# Study Questions: A Minibinder for a Flavodoxin-like Fold Protein

The target is a flavodoxin-like fold domain-containing protein from Lactobacillaceae; the sequence shown may be one domain of it.

Target sequence: MRILVIQGHPDEDSFSHSNALNYVNHAKSLGHEVELIDLSNTTFDPVLRYGYRQHMEDETFPKHVQELVKNADHITFFFPIWWSAEPSVLKGLFDRVFTPKFAYIYHPDGKREKLLTGKTASVFTTSHGPAFFYKMFGNVLFRWKYLLLGYCGIKTTHCLDLGNMEDQQDTLERRQKYIQKCANTIK

Starting binder, 63 residues: MEISPERRRELIEKMRKGFETGKGKAVLVVNGQYLEVGLRDSEPPTENLRREAREVLERLERQ

In silico complex, binder last:
């Protein structure tokens, strides 16, 4: 299948970046077509200065990502959870790419049409706190699955988080198992 | 786990340099392959995690 991987960590030396690269290589080894958007090595203006009432001055990169999204069967996101959300560059990418008339439209009768139906997604995160506490009190994965991706018609099939990053529970064994778990979601 | 002696030396040298410059990465085995894995995601890695990464490097150096 055609897989688009969006590496959402702005630091190329990060764990999330390494995890995304392993996922890309594993998907290719299984015979999938893989495209990578790596936000540690990509420049665009992430600030949606006019909302959707006016085009931004440079739409080149967001339109390129829209073409990759359109062509993908599955979209996989990797990022750390910062302030109960994604990194600002990833939020900015989402704002600039998943626009009205590309990801959804509203008809004159008020009904929303989801334009990205038939696509699936995976969302793989890291967090500083226990994964269980995170699930209870500000579930970033719930927001991504239902309120972001589901709003556009994308079915999220896998949500995983590695909690207690940079904590005394943070071991190489736990990290190795998480990397393997993320890669093993690919069929 | 099978890597060439040349690839092994390159990996060890890169990891040692990473520890000296503060760009610490660890070597992990994933699906039977050596993988370079960044240690930080939001904050500096713990001392325990850095010690584990150094121990893996030292084992690779002895083999």
């Amino acid at each position: 299948m055609r897989i688009l991987v969006i590496q959402g960590h702005p630091d190329e030396d990060s764990f999330s970046h390494s995890n995304a690269l392993n996922y890309v290589n594993h998907a290719k080894s299984l015979g999938h077509e893989v495209e990578l958007i790596d936000l540690s090595n990509t420049t665009f203006d992430p600030v949606l200065r006019y909302g959707y009432r006016q085009h931004m001055e440079d739409e080149t990169f967001p339109k390129h990502v829209q073409e990759l999204v359109k062509n993908a069967d599955h979209i996989t996101f990797f990022f750390p959870i910062w302030w109960s959300a994604e990194p600002s560059v990833l939020k900015g990418l989402f704002d600039r790419v998943f626009t009205p008339k590309f990801a959804y439209i509203y008809h004159p009768d008020g009904k929303r049409e989801k334009l990205l139906t038939g696509k699936t997604a995976s969302v793989f995160t890291t967090s500083h706190g226990p994964a269980f506490f995170y699930k209870m009190f500000g579930n970033v994965l719930f927001r991504w699955k239902y309120l972001l991706l589901g709003y556009c018609g994308i079915k999220t099939t896998h949500c995983l988080d590695l909690g207690n990053m940079e904590d005394q529970q943070d071991t190489l064994e736990r990290r190795q198992k998480y990397i393997q778990k993320c890669a093993n979601t690919i069929k | 786990m099978e890597i060439s002696p040349e690839r092994r030396r390159e990996l060890i040298e890169k990891m040692r340099k990473g520890f000296e410059t503060g760009k610490g990465k660890a070597v992990l085995v994933v699906n039977g392959q050596y993988l370079e894995v960044g240690l930080r995601d939001s904050e500096p890695p713990t001392e325990n995690l850095r010690r584990e990464a150094r121990e893996v490097l030292e084992r690779l150096e002895r083999q």

All structures and binding effects described here are computational predictions; nothing was measured in the laboratory.

1. Q: The first reference is the starting design. Is Lys23→Tyr/Leu39→Trp, a pair of edits in two binder loops, likely to strengthen binding?
A: No, the pair probably weakens it, so the starting design remains the reference. In the reference, Lys23 only grazes the target's Asp13, while Leu39 hydrogen-bonds to the target's Arg175 through its backbone. With both edits in place, the model no longer settles on a trustworthy complex, so there are no new contacts to read. One possible reason is that two large aromatic side chains are hard to accommodate here, but the pair cannot show which edit does the harm.

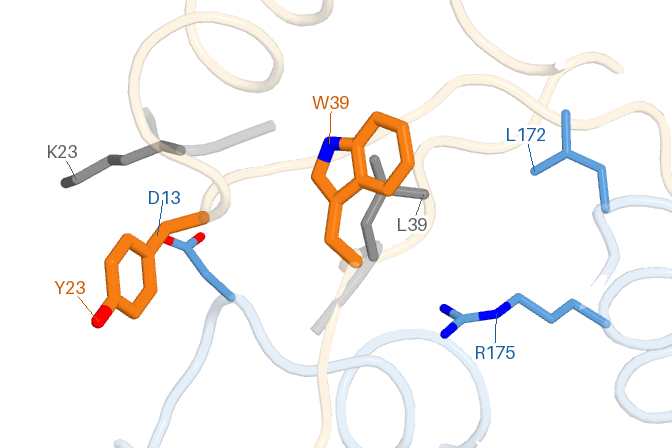
Close-up of Leu39→Trp and Lys23→Tyr, with target residues Asp13, Leu172 and Arg175; the old side chains are gray, the new ones orange and the target's residues blue. Each close-up shows one of several predicted models, with close polar atoms joined by dashes; the text goes by what most predictions agree on, which may be fewer bonds.

2. Q: Does Lys23→Arg, a single edit in the same binder loop, weaken binding?
A: No, predicted binding looks unaffected, and the reference stays as it is. Lys23 makes only slight contact with the target's Asp13. Arg23 is modelled doing more: it forms salt bridges with the target's Glu12 and Asp13 and also rests against Asp13. Both side chains are positively charged, so either should suit this acidic patch. The extra contacts bring no predicted gain, and the structure does not say why.

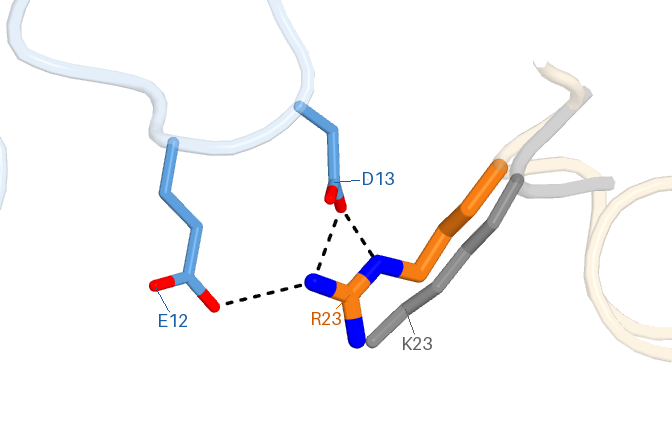
Close-up of Lys23→Arg, with target residues Glu12 and Asp13.

3. Q: How would you describe the impact of Ala26→Met/Thr46→Leu on binding, with one edit in the binder's first strand and the other in a loop?
A: Negative, most likely, so neither edit is kept. In the reference, Ala26 sits against the target's Leu172, and Thr46 lies against the target's Glu166 and Asp167. The edited pair gives no reliable predicted complex. Leu46 would put a greasy side chain beside two acidic residues, which may be a poor match, but Met26 could equally be responsible. This variant does not separate them.

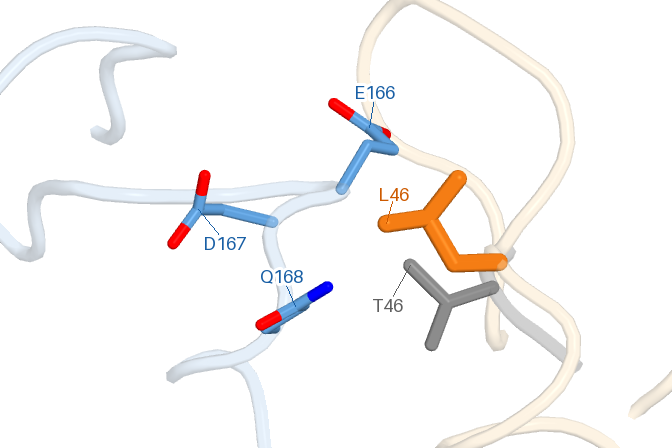
Close-up of Thr46→Leu, with target residues Glu166, Asp167 and Gln168.

4. Q: After the Leu49→Gly mutation in the binder's second helix, is predicted binding to the target going down?
A: Yes, it goes down, and by a large margin; the reference is unchanged. Leu49 packs against the target's Asp170, Thr171 and Leu172. Gly49 has no side chain with which to fill that space, and the model loses confidence in the whole complex. Because this is a single edit, the predicted loss belongs to position 49. The likely reason is the missing apolar bulk.

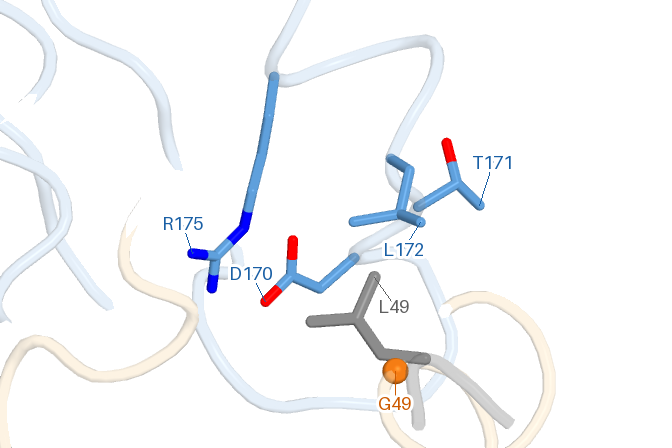
Close-up of Leu49→Gly, with target residues Asp170, Thr171, Leu172 and Arg175.

5. Q: Should Leu28→Ile/Ala53→Val, one edit in the first strand and one in the second helix, be considered a gain-of-binding variant?
A: No, binding is predicted to be neutral, and the reference carries on without these edits. Ile28 keeps the contacts Leu28 had with the target's Leu172 and Gln176. Val53 now packs on Leu172, which Ala53 hardly reached. Elsewhere, Ala26 loses its contact with Leu172, and the binder's Arg40 loses its salt bridge with the target's Asp13. Leu and Ile are similar in size and equally apolar, which may be why the swap is tolerated.

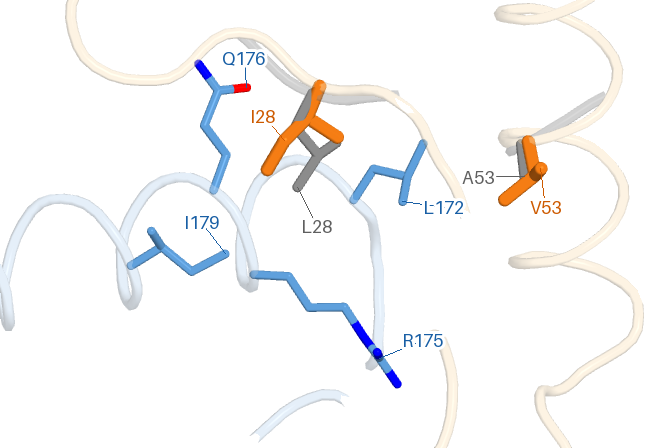
Close-up of Leu28→Ile and Ala53→Val, with target residues Leu172, Arg175, Gln176 and Ile179.

6. Q: Does Val29→Leu, in the binder's first strand, compromise binding relative to the reference?
A: No, it is predicted to match it, and Val29 stays in the reference. The contact here is a hydrogen bond from the binder's backbone to the target's Gln176, and it is present both before and after. Since the side chain is not what makes this contact, exchanging one apolar residue for another probably matters little.

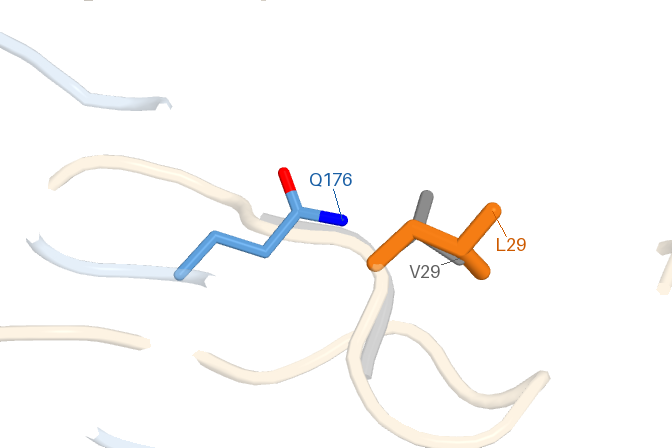
Close-up of Val29→Leu, with target residue Gln176.

7. Q: Is Leu49→Tyr, a second edit tried at this helix position, likely to strengthen binding?
A: No, it probably weakens it severely, and Leu49 is retained. Leu49 packs on the target's Asp170, Thr171 and Leu172. With Tyr49, the prediction offers no dependable placement of the binder. Gly49 is too small to replace Leu, whereas Tyr is larger, aromatic and more polar. Taken together, the two results suggest that this spot needs a side chain close to Leu in size and character.

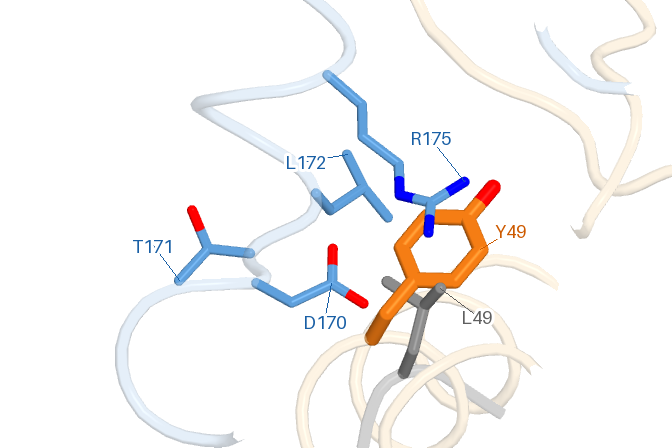
Close-up of Leu49→Tyr, with target residues Asp170, Thr171, Leu172 and Arg175.

8. Q: Does Asn31→Thr/Leu49→Tyr, which adds a loop edit to the previous one, weaken binding?
A: Yes, it is predicted to do so by a large margin, and the reference does not move. Asn31 touches the target's His26, Gln180 and Asn184 only lightly, while Leu49 has the packing already described. Again the model finds no believable complex. Tyr49 alone is already predicted to be very damaging, so it may well account for this result. The effect of Thr31 cannot be judged from this pair.

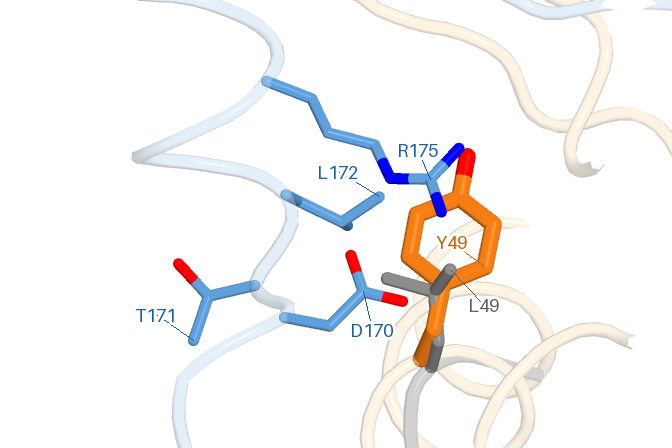
Close-up of Leu49→Tyr, with target residues Asp170, Thr171, Leu172 and Arg175.

9. Q: How would you describe the impact of Glu36→Leu, in the binder's second strand, on binding?
A: Positive, most likely, so Leu36 is carried into the new reference. Its own contacts do not explain the gain: both Glu36 and Leu36 merely brush the target's Ser18. Other changes appear nearby. The binder's Lys23 gains a salt bridge with the target's Asp13 as Arg40 loses its own, and the binder's Asp41 now also packs on the target's Ser16 and Pro80. Whether these shifts cause the predicted improvement is unclear.

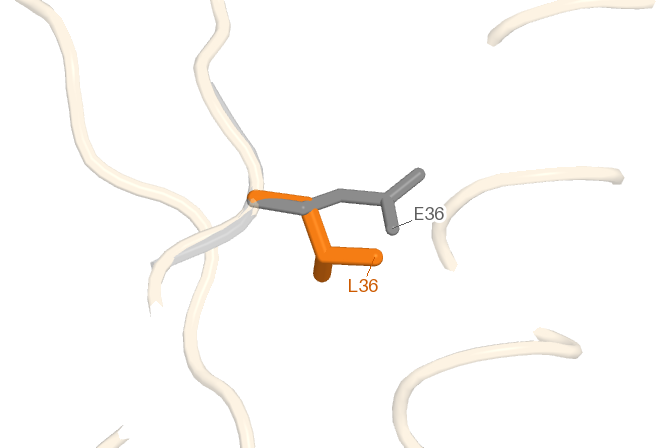
Close-up of Glu36→Leu; no target residue is close enough to be drawn.

10. Q: After the Asp41→Ser mutation in a binder loop, is predicted binding to the target going down?
A: No, it stays level, and the reference keeps Asp41. Asp41 is richly connected: its side chain hydrogen-bonds to the target's Ser16 and Thr126 and to the backbone of Phe15 and Ser16, and its own backbone bonds to His9 and Glu166. Ser41 keeps only the backbone bond to His9 and a bond to Thr126. That so much can go without a predicted cost is not explained by the contacts; counting them would mislead here.

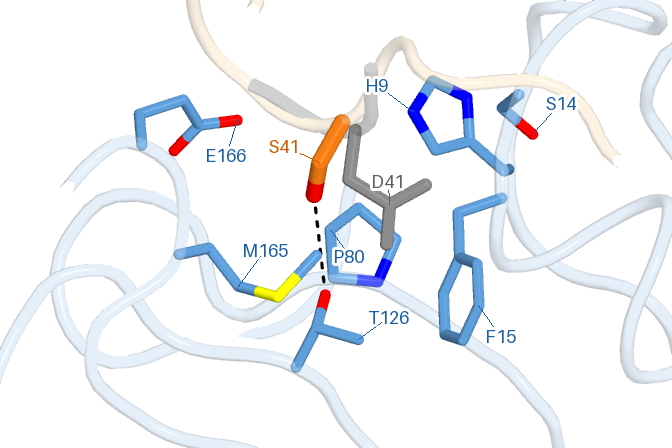
Close-up of Asp41→Ser, with target residues His9, Ser14, Phe15, Pro80, Thr126, Met165 and Glu166.

11. Q: Should Leu28→Ala/Val30→Ile, both in the first strand, be considered a gain-of-binding variant?
A: No, it is predicted to lose binding heavily, and neither edit is kept. In the reference, Leu28 packs on the target's Leu172, Arg175 and Gln176, and Val30 packs on the target's Ile179 and Gln180. The edited strand yields no pose worth trusting. Ala28 removes much of the apolar bulk facing Leu172, which is a plausible cause, but Ile30 changes at the same time and cannot be cleared.

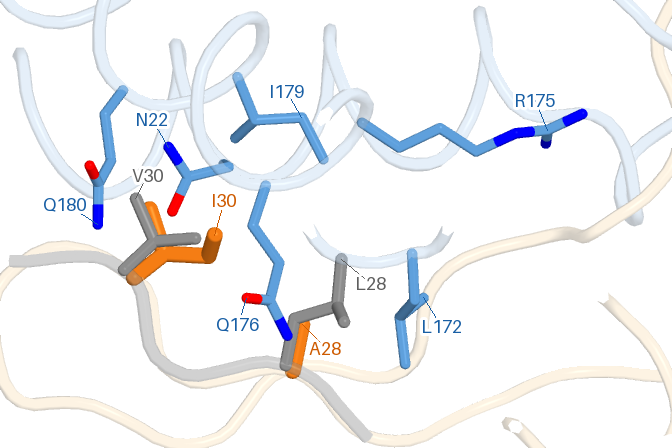
Close-up of Val30→Ile and Leu28→Ala, with target residues Asn22, Leu172, Arg175, Gln176, Ile179 and Gln180.

12. Q: Does Asp41→His compromise binding relative to the reference?
A: Yes, it is predicted to compromise it, so Asp41 remains. His41 keeps the backbone bonds to the target's His9 and Glu166, adds one to Trp82, and still bonds to Thr126. It loses the side-chain bonds to Ser16 and to the backbone of Phe15 and Ser16. Ser41 loses those too and stays level, so their absence alone is not a sufficient explanation. The bulk of the His ring may add to the problem.

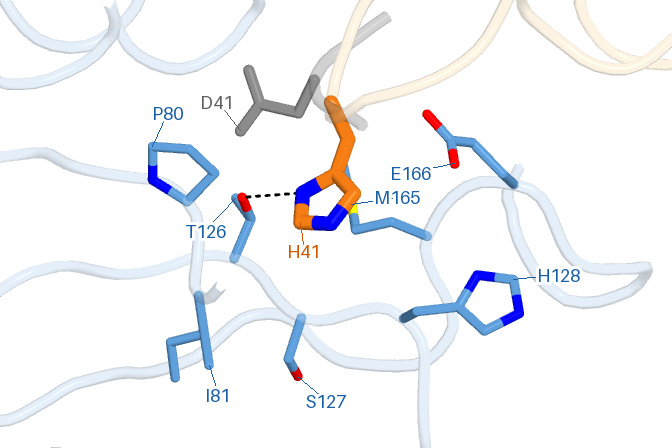
Close-up of Asp41→His, with target residues Pro80, Ile81, Thr126, Ser127, His128, Met165 and Glu166.

13. Q: Is Lys25→Val, in the binder's first strand, likely to strengthen binding?
A: No, it is probably neutral, and Lys25 stays. Lys25 packs on the target's Asp13 and forms a salt bridge with it, while Val25 has no lasting contact with the target. The binder's Lys23 now packs on Asp13 as well as keeping its salt bridge there. This second positive charge may make up for the missing one.

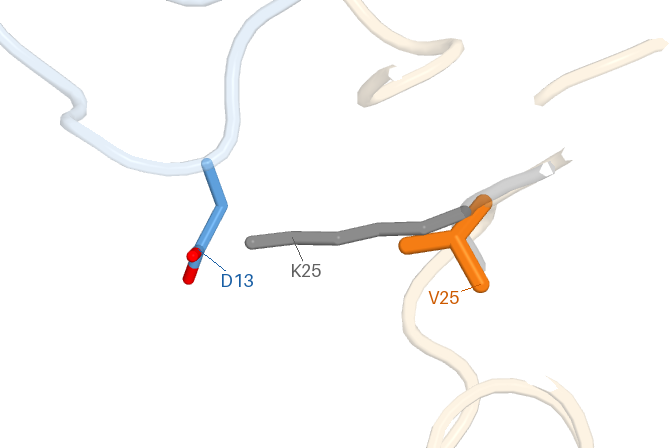
Close-up of Lys25→Val, with target residue Asp13.

14. Q: Does Ala26→Gly/Leu28→Lys, again in the first strand, weaken binding?
A: Yes, the predicted loss is large, and the reference is unchanged. Ala26 packs on the target's Leu172, and Leu28 packs on Leu172, Arg175 and Gln176. After the edits, no convincing complex is predicted. Lys28 would place a positive charge where an apolar side chain met Leu172, close to the positively charged Arg175, so it is a reasonable suspect. Gly26 also removes a small contact, and the pair leaves the blame undivided.

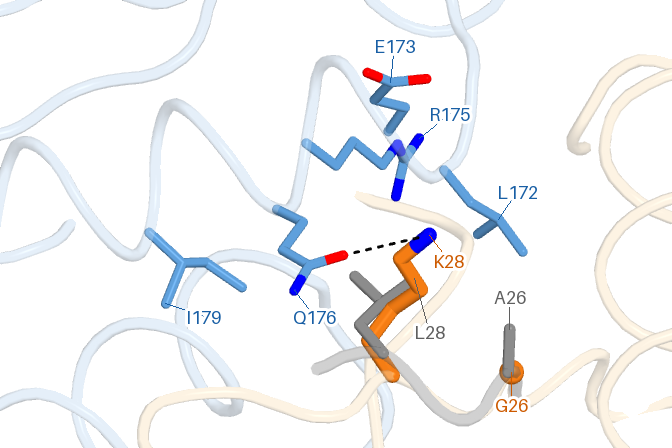
Close-up of Leu28→Lys and Ala26→Gly, with target residues Leu172, Glu173, Arg175, Gln176 and Ile179.

15. Q: How would you describe the impact of Gly38→Ala, in the binder's second strand, on binding?
A: Strongly positive, most likely, and Ala38 joins Leu36 in the new reference. Gly38 hydrogen-bonds through its backbone to the target's Ser18 and Arg175. Ala38 keeps both bonds and also packs on the target's Asp13 and Ser14. The small methyl group probably adds contact without crowding the strand. Nearby, the binder's Arg40 regains its salt bridge with Asp13 while Lys23 gives up its own, so the added packing may not be the whole story.

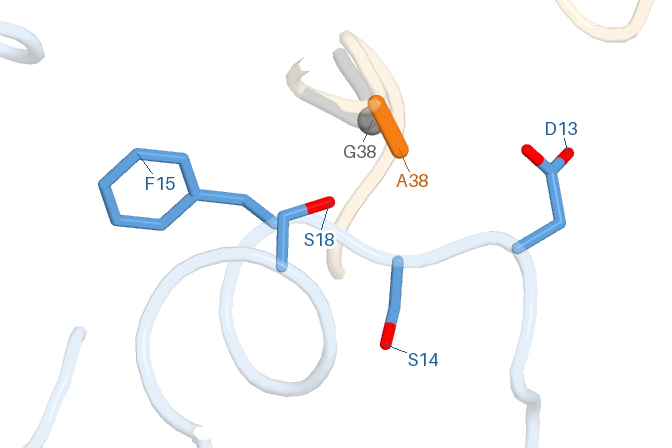
Close-up of Gly38→Ala, with target residues Asp13, Ser14, Phe15 and Ser18.

16. Q: After the Glu52→Arg mutation in the binder's second helix, is predicted binding to the target going down?
A: Yes, it goes down sharply, and Glu52 is kept. Glu52 packs on the target's Thr171 and Leu172, and its side chain hydrogen-bonds to the backbone of Leu172. With Arg52, the model cannot place the binder with any assurance. Arg is longer and carries the opposite charge, so it is probably a poor stand-in for Glu in this role.

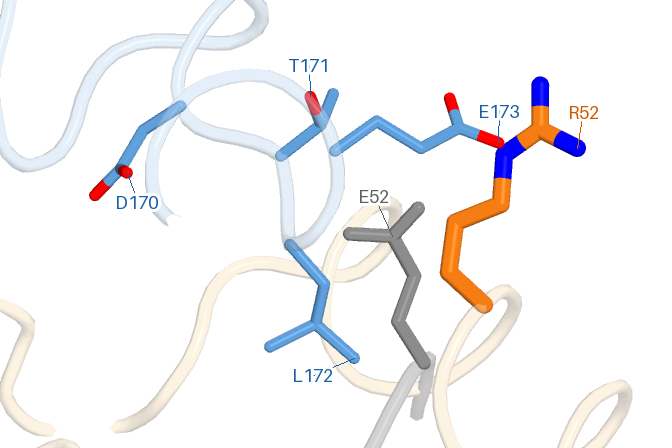
Close-up of Glu52→Arg, with target residues Asp170, Thr171, Leu172 and Glu173.

17. Q: Should Arg40→Tyr/Asp41→Glu, two neighboring loop edits, be considered a gain-of-binding variant?
A: Yes, it is predicted to gain binding, and both edits enter the reference. Arg40 forms salt bridges with the target's Asp11 and Asp13; Tyr40 instead packs on His9, Asp11 and Ser14, keeping the backbone bond to Phe15. Glu41 retains the side-chain bonds of Asp41 to Ser16, Thr126 and the backbone of Phe15 and Ser16. It packs more widely, now reaching Ser16 and Pro80, but loses the backbone bond to Glu166. The longer acid may simply reach further, though the pair does not reveal how the gain is shared.

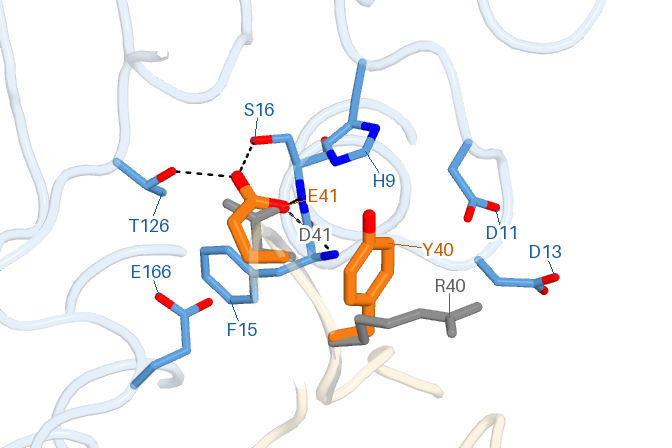
Close-up of Asp41→Glu and Arg40→Tyr, with target residues His9, Asp11, Asp13, Phe15, Ser16, Thr126 and Glu166.

The overall best is this last reference: the starting design with Glu36→Leu, Gly38→Ala, Arg40→Tyr and Asp41→Glu. It is predicted to bind far better than the start, with a confident modelled interface.

Final binder: MEISPERRRELIEKMRKGFETGKGKAVLVVNGQYLLVALYESEPPTENLRREAREVLERLERQ

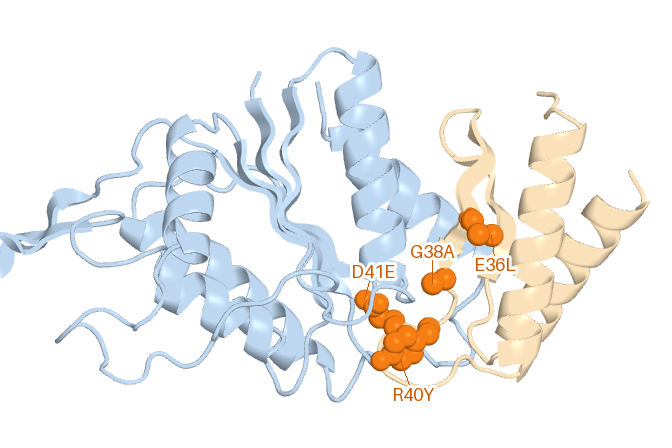
The whole final complex, with the target in pale blue, the binder in pale orange and the side chains that differ from the start as orange spheres.

## What this target wants from a binder

The predictions favor an apolar first strand and second helix against the target's Leu172 and its neighbors. Position 49 is the clearest case: Leu works, while Gly and Tyr are each predicted to be very damaging. Position 28 appears to want Leu or Ile; Ala and Lys appear only in failing pairs, so the evidence against them is suggestive. Ala26 is best left alone for the same reason. At position 52, the predictions favor Glu and advise against reversing its charge.

In the second strand, Ala at position 38 is favored over Gly, adding a small contact beside Asp13 and Ser14. Leu36 also helps in the model, for reasons its contacts do not show.

The loop at positions 40 and 41 meets His9, Asp11, Ser14, Phe15, Ser16 and Thr126 of the target. Tyr40 with Glu41 is the favored combination, untested as separate edits. Position 41 accepts Asp or Ser, but His is predicted to be worse.

Near the acidic Asp13, positive charge is reasonable but not needed at every position: Arg23 matches Lys23, and losing Lys25 costs nothing in the prediction. Val29 bonds through its backbone, so its side chain has some freedom. Leu35 and Val37 pack against the target too, but no edit tests them, so their importance remains open.